# Editing a minibinder against a Nudix hydrolase domain-containing protein

The starting design is a 91-residue, four-helix minibinder that sits mainly against the loops of its target, a Nudix hydrolase domain-containing protein. All structures and binding effects here are computed rather than measured.

Target: MTRLPLANNDASASPVKACPVVLRHKSELQILAFEHPLAGLQLIKGSIEPGELPAEAALRELWEESGIQVPEWPVDLGTWVSGYQEQVWSMHLCESAYELPEGWVHRTTDGGGLEFRFFWYPLGRAASSQWHWVFREALKVIHDRVRRMG

Starting binder: QDFLDRFRTEAARNALKREMREYYQRALENAAIPSRGLAARRARSGGRDAPEIAFDERRVPKKRAIAEEFLRRPDGMTARELLDFYERHFI

The two are predicted to dock like this:
């Protein structure tokens, strides 16, 4: 067993957003991302509800936004003070029990009903200005923390 | 292509506003319909096949308020106001 808790990065701040991280290895390490029809390229994230643990919020947001069920408790990737709107994110590595498709469309039922188009993004690829800057920084943080696990 | 391209010209901003208006109008329509079907589906499924998801009554008032905020002022938003609203609610 490694003795690495990554949970103490930025640990003094209480998180308000949970970010479920889903990875796979093909020719390279890839992270699950999606295209929002109005907002463009994004990572899954959402608000932690009152009384909800950050890991619970990550699993809930993963299911709501993508339809993925994850049977294992996620691995804590620590908190991140994003510098964006004073958001602090709690990041959680969520391991699917089964192989996920190359891409799919998930229809949400909340709000106005949107179709999120999921795809796999090479985690080591520098994100271009197609991404909002907060996601570009999130990708860097996730990549660095994942690399330290291995 | 570039994330900011949607905000560069008046035409692009107007196209984005139209898409956002349609989205928020649907959101208000959906918020007016209670989640009775969800509750009935849960009861029929026996509860353990999937986690309860999709609709959370606690979030309906917040989503309605956001939609109402946008719909009051779309013609009056400056480029900066539109970007700020977009970043608060879509990012």
């Amino acid at each position: 067993m490694t003795r690495l808790p990554l949970a103490n990065n930025d640990a003094s701040a209480s998180p308000v957003k949970a970010c479920p991280v889903v990875l796979r290895h093909k020719s390279e390490l890839q992270i699950l991302a999606f295209e929002h029809p109005l907002a463009g390229l994004q990572l899954i994230k959402g608000s932690i509800e009152p009384g909800e643990l950050p890991a619970e919020a990550a699993l809930r947001e993963l299911w709501e936004e993508s339809g993925i069920q994850v049977p294992e408790w996620p691995v804590d990737l620590g908190t991140w003070v994003s510098g964006y709107q004073e958001q602090v994110w709690s990041m959680h590595l969520c391991e699917s029990a089964y192989e996920l498709p190359e891409g799919w469309v998930h229809r949400t039922t909340d709000g106005g009903g949107l179709e999120f188009r999921f795809f796999w993004y090479p985690l080591g690829r520098a994100a271009s200005s197609q991404w909002h800057w907060v996601f570009r920084e999130a990708l860097k943080v996730i990549h660095d923390r994942v690399r330290r696990m291995g | 292509q570039d994330f900011l391209d949607r905000f560069r010209t008046e035409a692009a901003r107007n196209a984005l506003k139209r898409e956002m208006r349609e989205y928020y109008q649907r959101a208000l329509e959906n918020a007016a319909i209670p989640s009775r079907g969800l509750a009935a589906r849960r009861a029929r499924s026996g509860g353990r096949d999937a986690p309860e998801i999709a609709f959370d009554e606690r979030r309906v008032p917040k989503k309605r308020a956001i939609a109402e905020e946008f719909l009051r002022r779309p013609d009056g938003m400056t480029a900066r106001e539109l970007l700020d609203f977009y970043e608060r609610h879509f990012i």

Binder helix 1 lies by target S129 and H132, and helix 2 follows the glycine-rich target loop around G111 and G112. Helix 3 faces charged target residues, including E64 and D110. Helix 4 and the final residue meet target L38, Y84 and H132.

Each variant is built on, and compared with, the best design so far, called the baseline. Residues belong to the binder unless marked as the target's.

## F3E/R59Y

Does F3E/R59Y make the binder stick better?

Result: No, predicted binding is worse. In the baseline, F3 rests against target H132, and R59 forms salt bridges with target E61 and E64. The variant cannot be placed reliably, but losing either the ring or the positive charge could explain the drop.

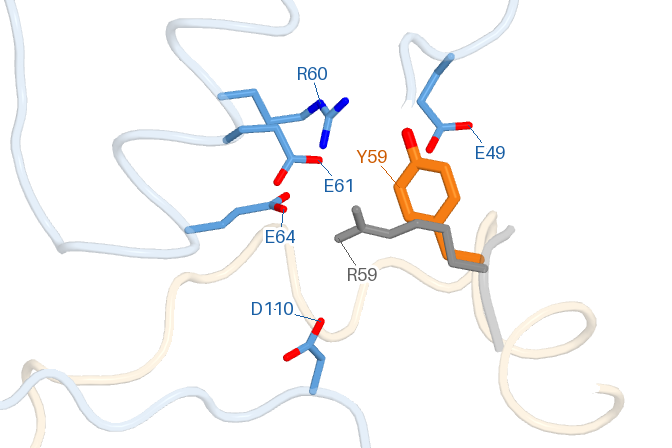
R59Y, overlaid on the earlier pose near target E61 and E64, with the old side chain gray, the new one orange and target residues blue. Each close-up shows one of several predicted models, with close polar atoms joined by dashes; the text counts only contacts that most of the models share.

## P34K/I53M

Does P34K/I53M bind better or worse than the baseline?

Result: Far better, by prediction, and it becomes the baseline. P34 had no stable contact, whereas K34 hydrogen-bonds to the backbone of target T109. I53 only grazed target E64, and M53 makes no lasting contact. Y23 and R26 gain hydrogen bonds to the backbone of target G112 and G113, respectively, and D56 no longer sits near the like-charged target E49. Removing a proline may help helix 2 settle against the loop, though this pair cannot separate the edits.

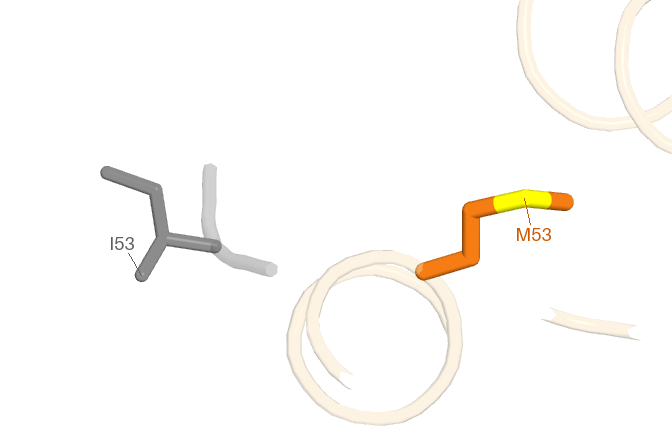
I53M, with the old binder overlaid on the new pose and no target residue close enough to draw.

## R41W/P61G

Is R41W/P61G worse at binding than the baseline?

Result: No, it is predicted to be equivalent, and the baseline stays. Neither position holds onto the target before or after. New contacts elsewhere, including a salt bridge from K62 to target E49, bring no evident benefit.

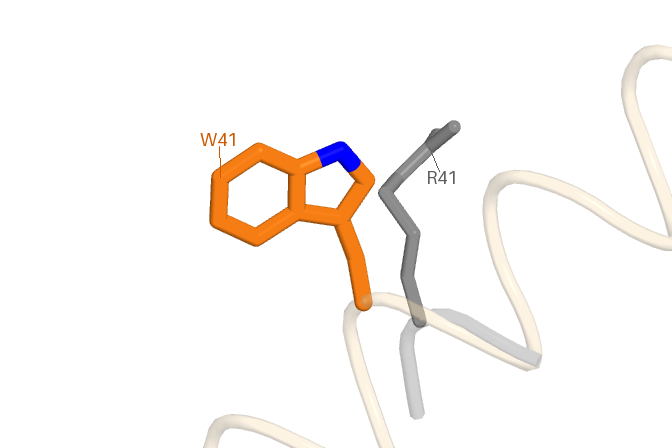
R41W, with no target residue within drawing range.

## D2N/E87D/F90V

Is D2N/E87D/F90V at least as good as the baseline?

Result: No, its predicted binding falls far short. In the baseline, D2 only brushes the target, E87 lies against target Y84 and hydrogen-bonds to target H132, and F90 covers target H36 and L38. The variant has no dependable pose. Shorter side chains at 87 and 90 may fail to reach those partners.

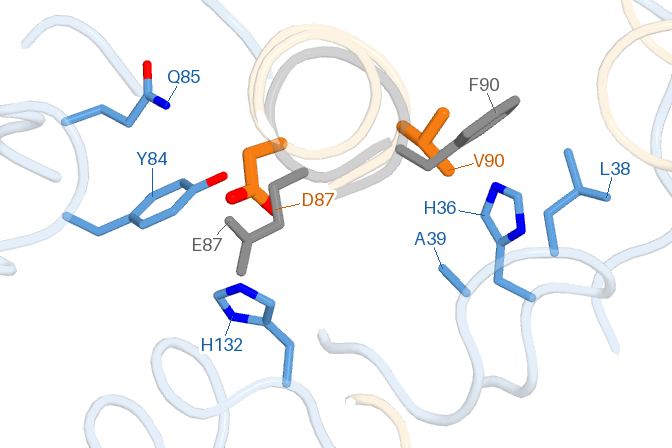
E87D and F90V beside target H36, L38, Y84 and H132.

## F3H/K63S

Does F3H/K63S raise, lower or preserve binding?

Result: It preserves predicted binding, and neither edit is kept. H3 retains the backbone hydrogen bond to target S129 and the contact with target H132, adding target Q130 and W131. S63 gives up the salt bridge to target D110, suggesting that this pairing is dispensable or compensated.

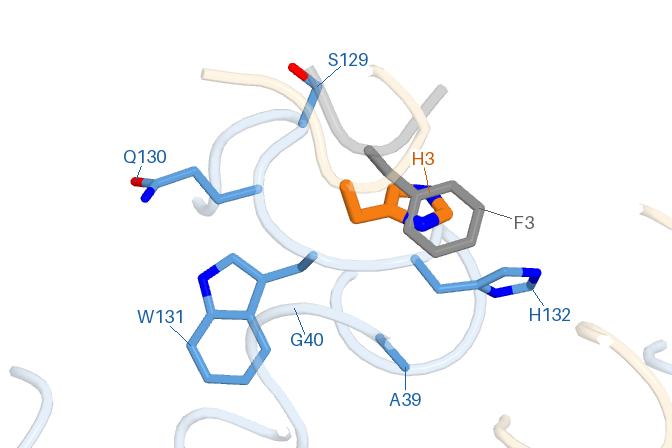
F3H beside target S129, Q130, W131 and H132.

## Q1K/Y23E/E87D

True or false: Q1K/Y23E/E87D binds less well than the baseline.

Result: True, computed binding is far weaker. Position 1 remains peripheral. E23 keeps the hydrogen bond to target G112 but loses the tyrosine's packing against target L38, G111 and G112. D87, one carbon shorter than glutamate, keeps only its backbone hydrogen bond to target Y84. Both losses plausibly contribute.

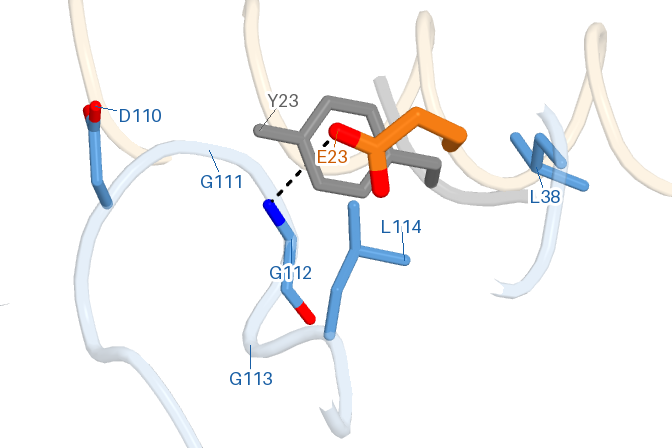
Y23E beside target L38, G111, G112 and L114.

## Q1Y/F90T

Does Q1Y/F90T improve the binder's hold on the target?

Result: No, it makes predicted binding much worse. Y1 hardly reaches the target. T90 touches target A39 instead of target H36 and L38, and its backbone hydrogen bond moves from target Q42 to target K45. Y23, R26 and K34 also lose hydrogen bonds, so removing the ring may shift the whole binder.

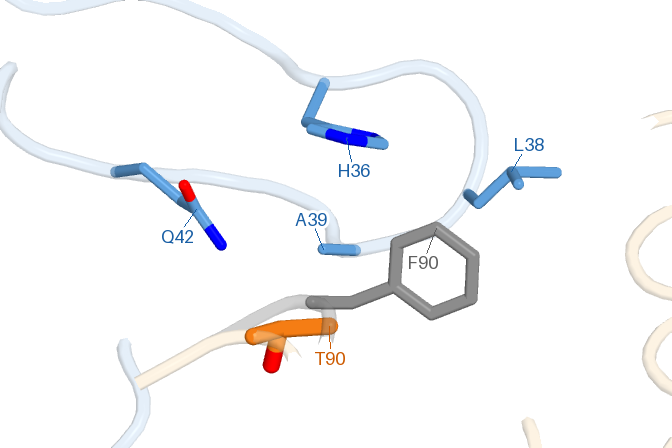
F90T beside target H36, L38, A39 and Q42.

## R58Y/K63Y/Y86F

Would R58Y/K63Y/Y86F be a better or worse binder to order?

Result: Better; predicted binding improves, and this becomes the baseline. Y58 trades a salt bridge with target E49 for packing against target E49 and P50. Y63 replaces the salt bridge to target D110 with a hydrogen bond and lies against target D110 and G111. F86 still covers target L38 and A39, without the hydrogen bonds to their backbone. Broad rings may suit these loops, but no single edit can be credited.

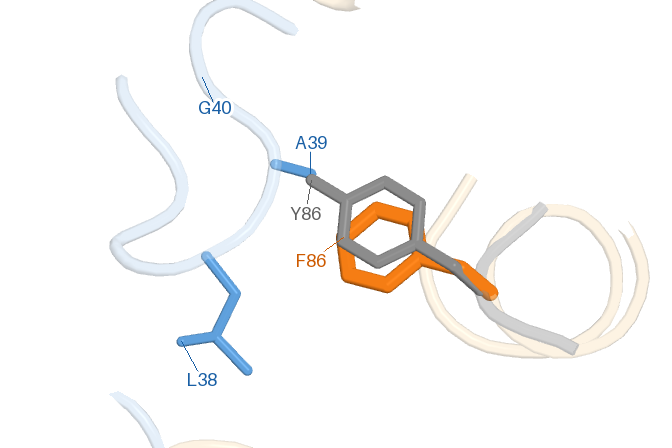
Y86F beside target L38, A39 and G40.

## R41W/Y63E

Is R41W/Y63E a weaker binder than the baseline?

Result: No, modelled binding is about the same, so the baseline stands. Position 41 again makes no stable contact. E63 loses the tyrosine's contacts and brings a negative charge near target D110, but a new hydrogen bond to the backbone of target G111 may offset this.

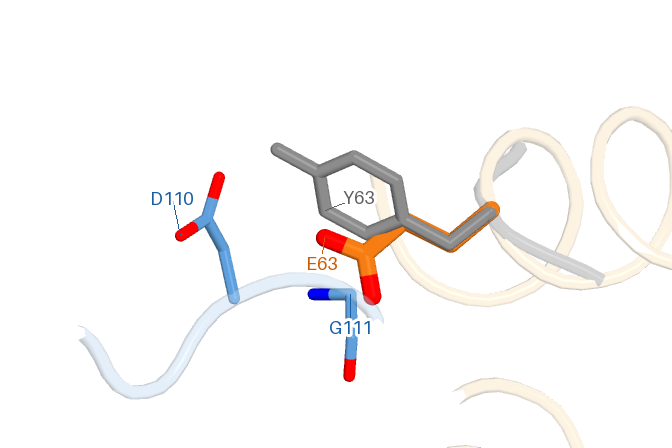
Y63E beside target D110 and G111.

## R41W/M53I/Y63E

Does R41W/M53I/Y63E clear the bar set by the baseline?

Result: Yes, it matches the baseline in predicted binding, without replacing it. E63 again hydrogen-bonds to target G111, while positions 41 and 53 have no steady partners. The only difference from the previous variant is the return to I53. Its lack of effect suggests that P34K drove the earlier large gain.

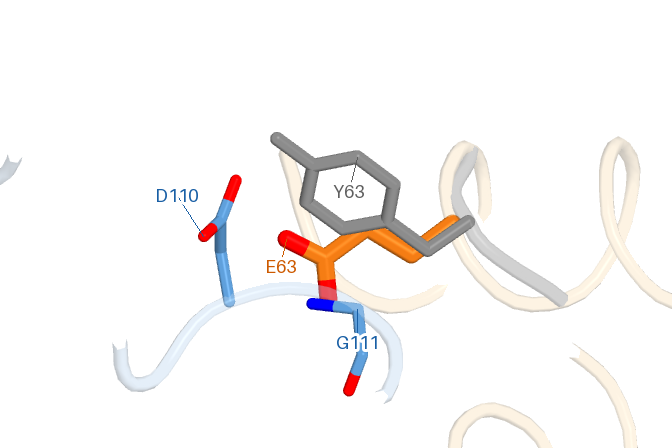
Y63E in this variant, with target D110 and G111.

## F3H/F90N/I91M

Consider F3H/F90N/I91M: does binding rise, fall or hold?

Result: Predicted binding falls sharply, and no reliable pose emerges. F3H was tolerated alongside K63S, so suspicion rests on the other edits. N90 puts a small polar group where a ring met target H36 and L38. M91 replaces the branched isoleucine that sat against target Y84, H132 and F135.

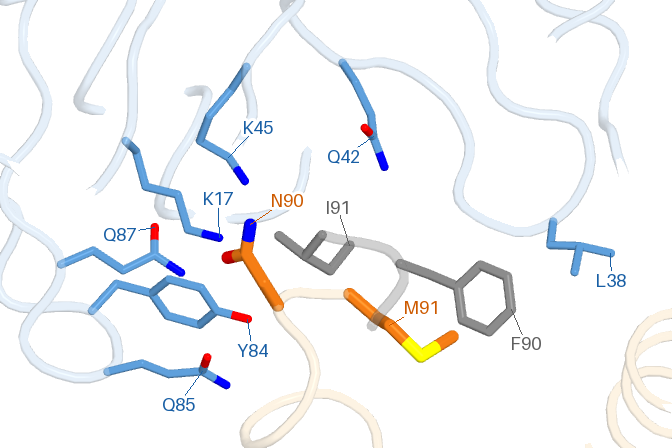
F90N and I91M, overlaid on the earlier pose near target L38, Q42, K45 and Y84.

## N30H/I91N

True or false: with N30H/I91N, the binder no longer matches the baseline.

Result: True, it is expected to bind far less well. N30 hydrogen-bonded to the backbone of target G111, and I91 lay among target rings. The new contacts are uncertain because the variant cannot be placed with confidence. Polar asparagine probably suits that aromatic patch poorly, though H30 may also cost something.

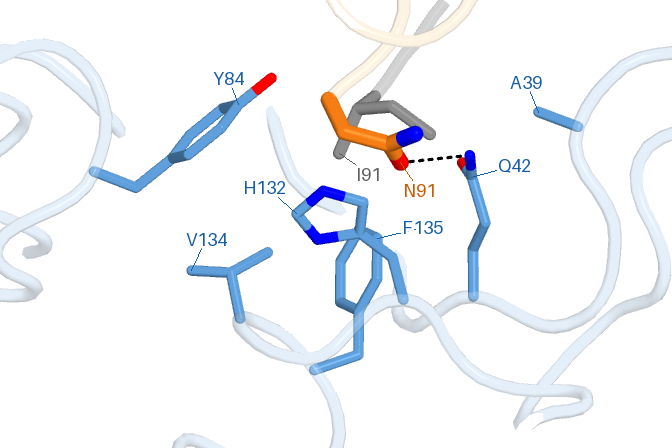
I91N beside target Y84, H132, V134 and F135.

## R26T/A27T/E87K

Does R26T/A27T/E87K help the binder stick?

Result: No, it weakens predicted binding. T26 loses the arginine's hydrogen bonds to the backbone of target G112 and G113, although T27 gains one to target G112. K87 stays against target Y84 but loses target H132. Shorter reach at 26 and the missing hydrogen-bond acceptor at 87 are both plausible causes.

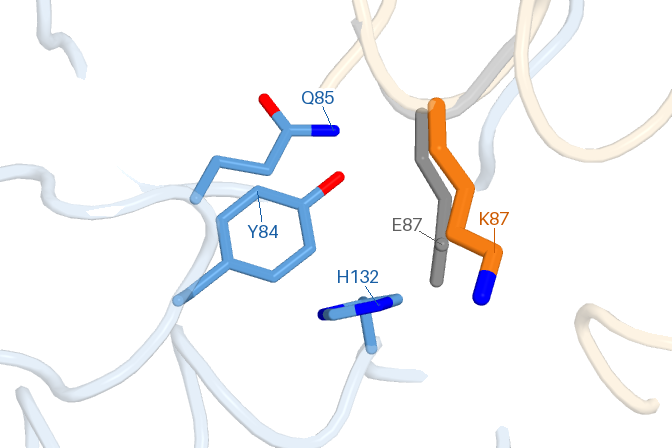
E87K beside target Y84, Q85 and H132.

## E19R/Y58F/F86R

Does E19R/Y58F/F86R bind better or worse?

Result: Worse; computed binding drops. R19 keeps target L38 and adds target P37, while F58 keeps target P50 but loses target E49. R86 hydrogen-bonds to the backbone of target L38 but gives up the ring's packing on target L38 and A39. R6 loses both partners too, so poorer coverage of this nonpolar patch may be responsible.

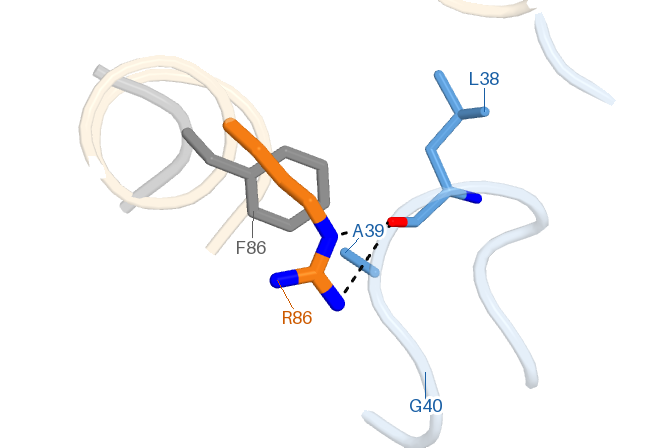
F86R beside target L38, A39 and G40.

## R59D/F86H/F90S

Is R59D/F86H/F90S worse at binding than the baseline?

Result: Yes, it is predicted to be far worse, with no trustworthy pose. R59 formed salt bridges with target E49 and E64, which aspartate would tend to repel. The other edits replace both phenylalanines around target L38 with more polar residues. Any of these changes could contribute.

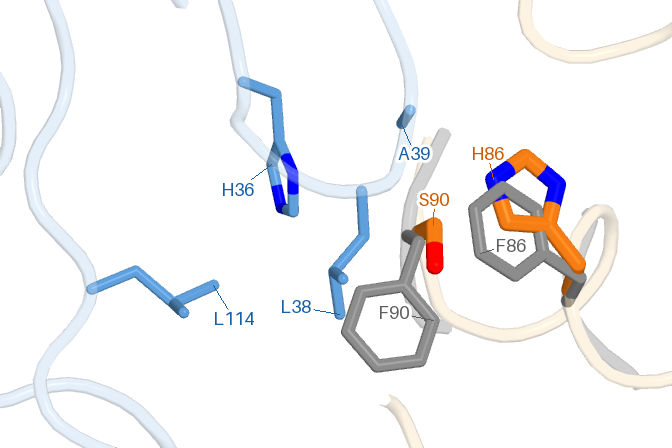
F90S and F86H beside target H36, L38, A39 and L114.

## Y63S/E87V

Does Y63S/E87V bind at least as well as the baseline?

Result: No, predicted binding falls short. S63 loses target D110 and only skims target G111. V87 keeps the backbone hydrogen bond to target Y84 but loses the packing there and all contact with target H132. Serine at 63 was tolerated earlier, making E87V the likelier cause.

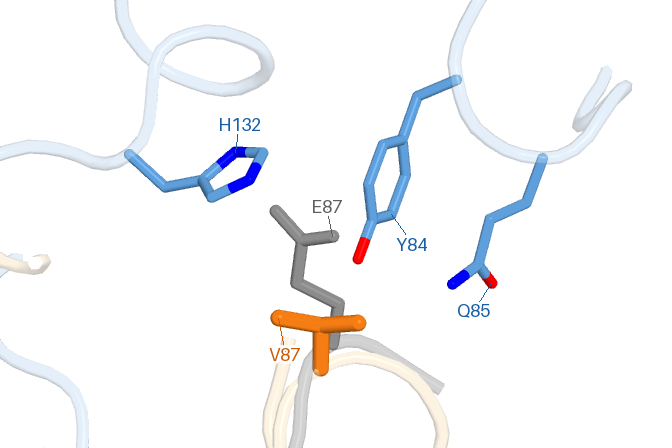
E87V beside target Y84, Q85 and H132.

## The best design

The best design carries P34K/I53M/R58Y/K63Y/Y86F and is predicted to bind far better than the start.

Final binder: QDFLDRFRTEAARNALKREMREYYQRALENAAIKSRGLAARRARSGGRDAPEMAFDEYRVPKYRAIAEEFLRRPDGMTARELLDFFERHFI

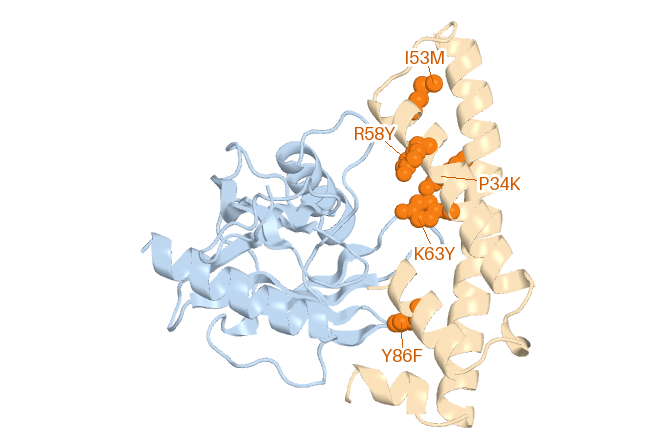
The final complex, with the target pale blue, the binder pale orange and side chains that differ from the start as orange spheres.

## What this target wants

Because edits came in groups, preferences at single positions are inferences. The predictions favor hydrophobic side chains near the binder's C-terminus: F90 against target H36 and L38, an aromatic ring at 86 over target L38 and A39, and I91 among target Y84, H132 and F135. At 87 they favor glutamate, which reaches target H132 where aspartate, lysine and valine do not.

Along helix 2, they favor Y23, R26, N30 and K34, which hydrogen-bond to the exposed backbone of the target's glycine-rich loop. On helix 3, they favor R59 near the target's glutamates and accommodate tyrosine at 58. Positions 41, 53 and 63 appear tolerant.

The predictions argue against proline at 34, small or polar residues at 90, asparagine at 91, charged replacements for the rings at 3, 23 and 86, and removing the positive charge at 59.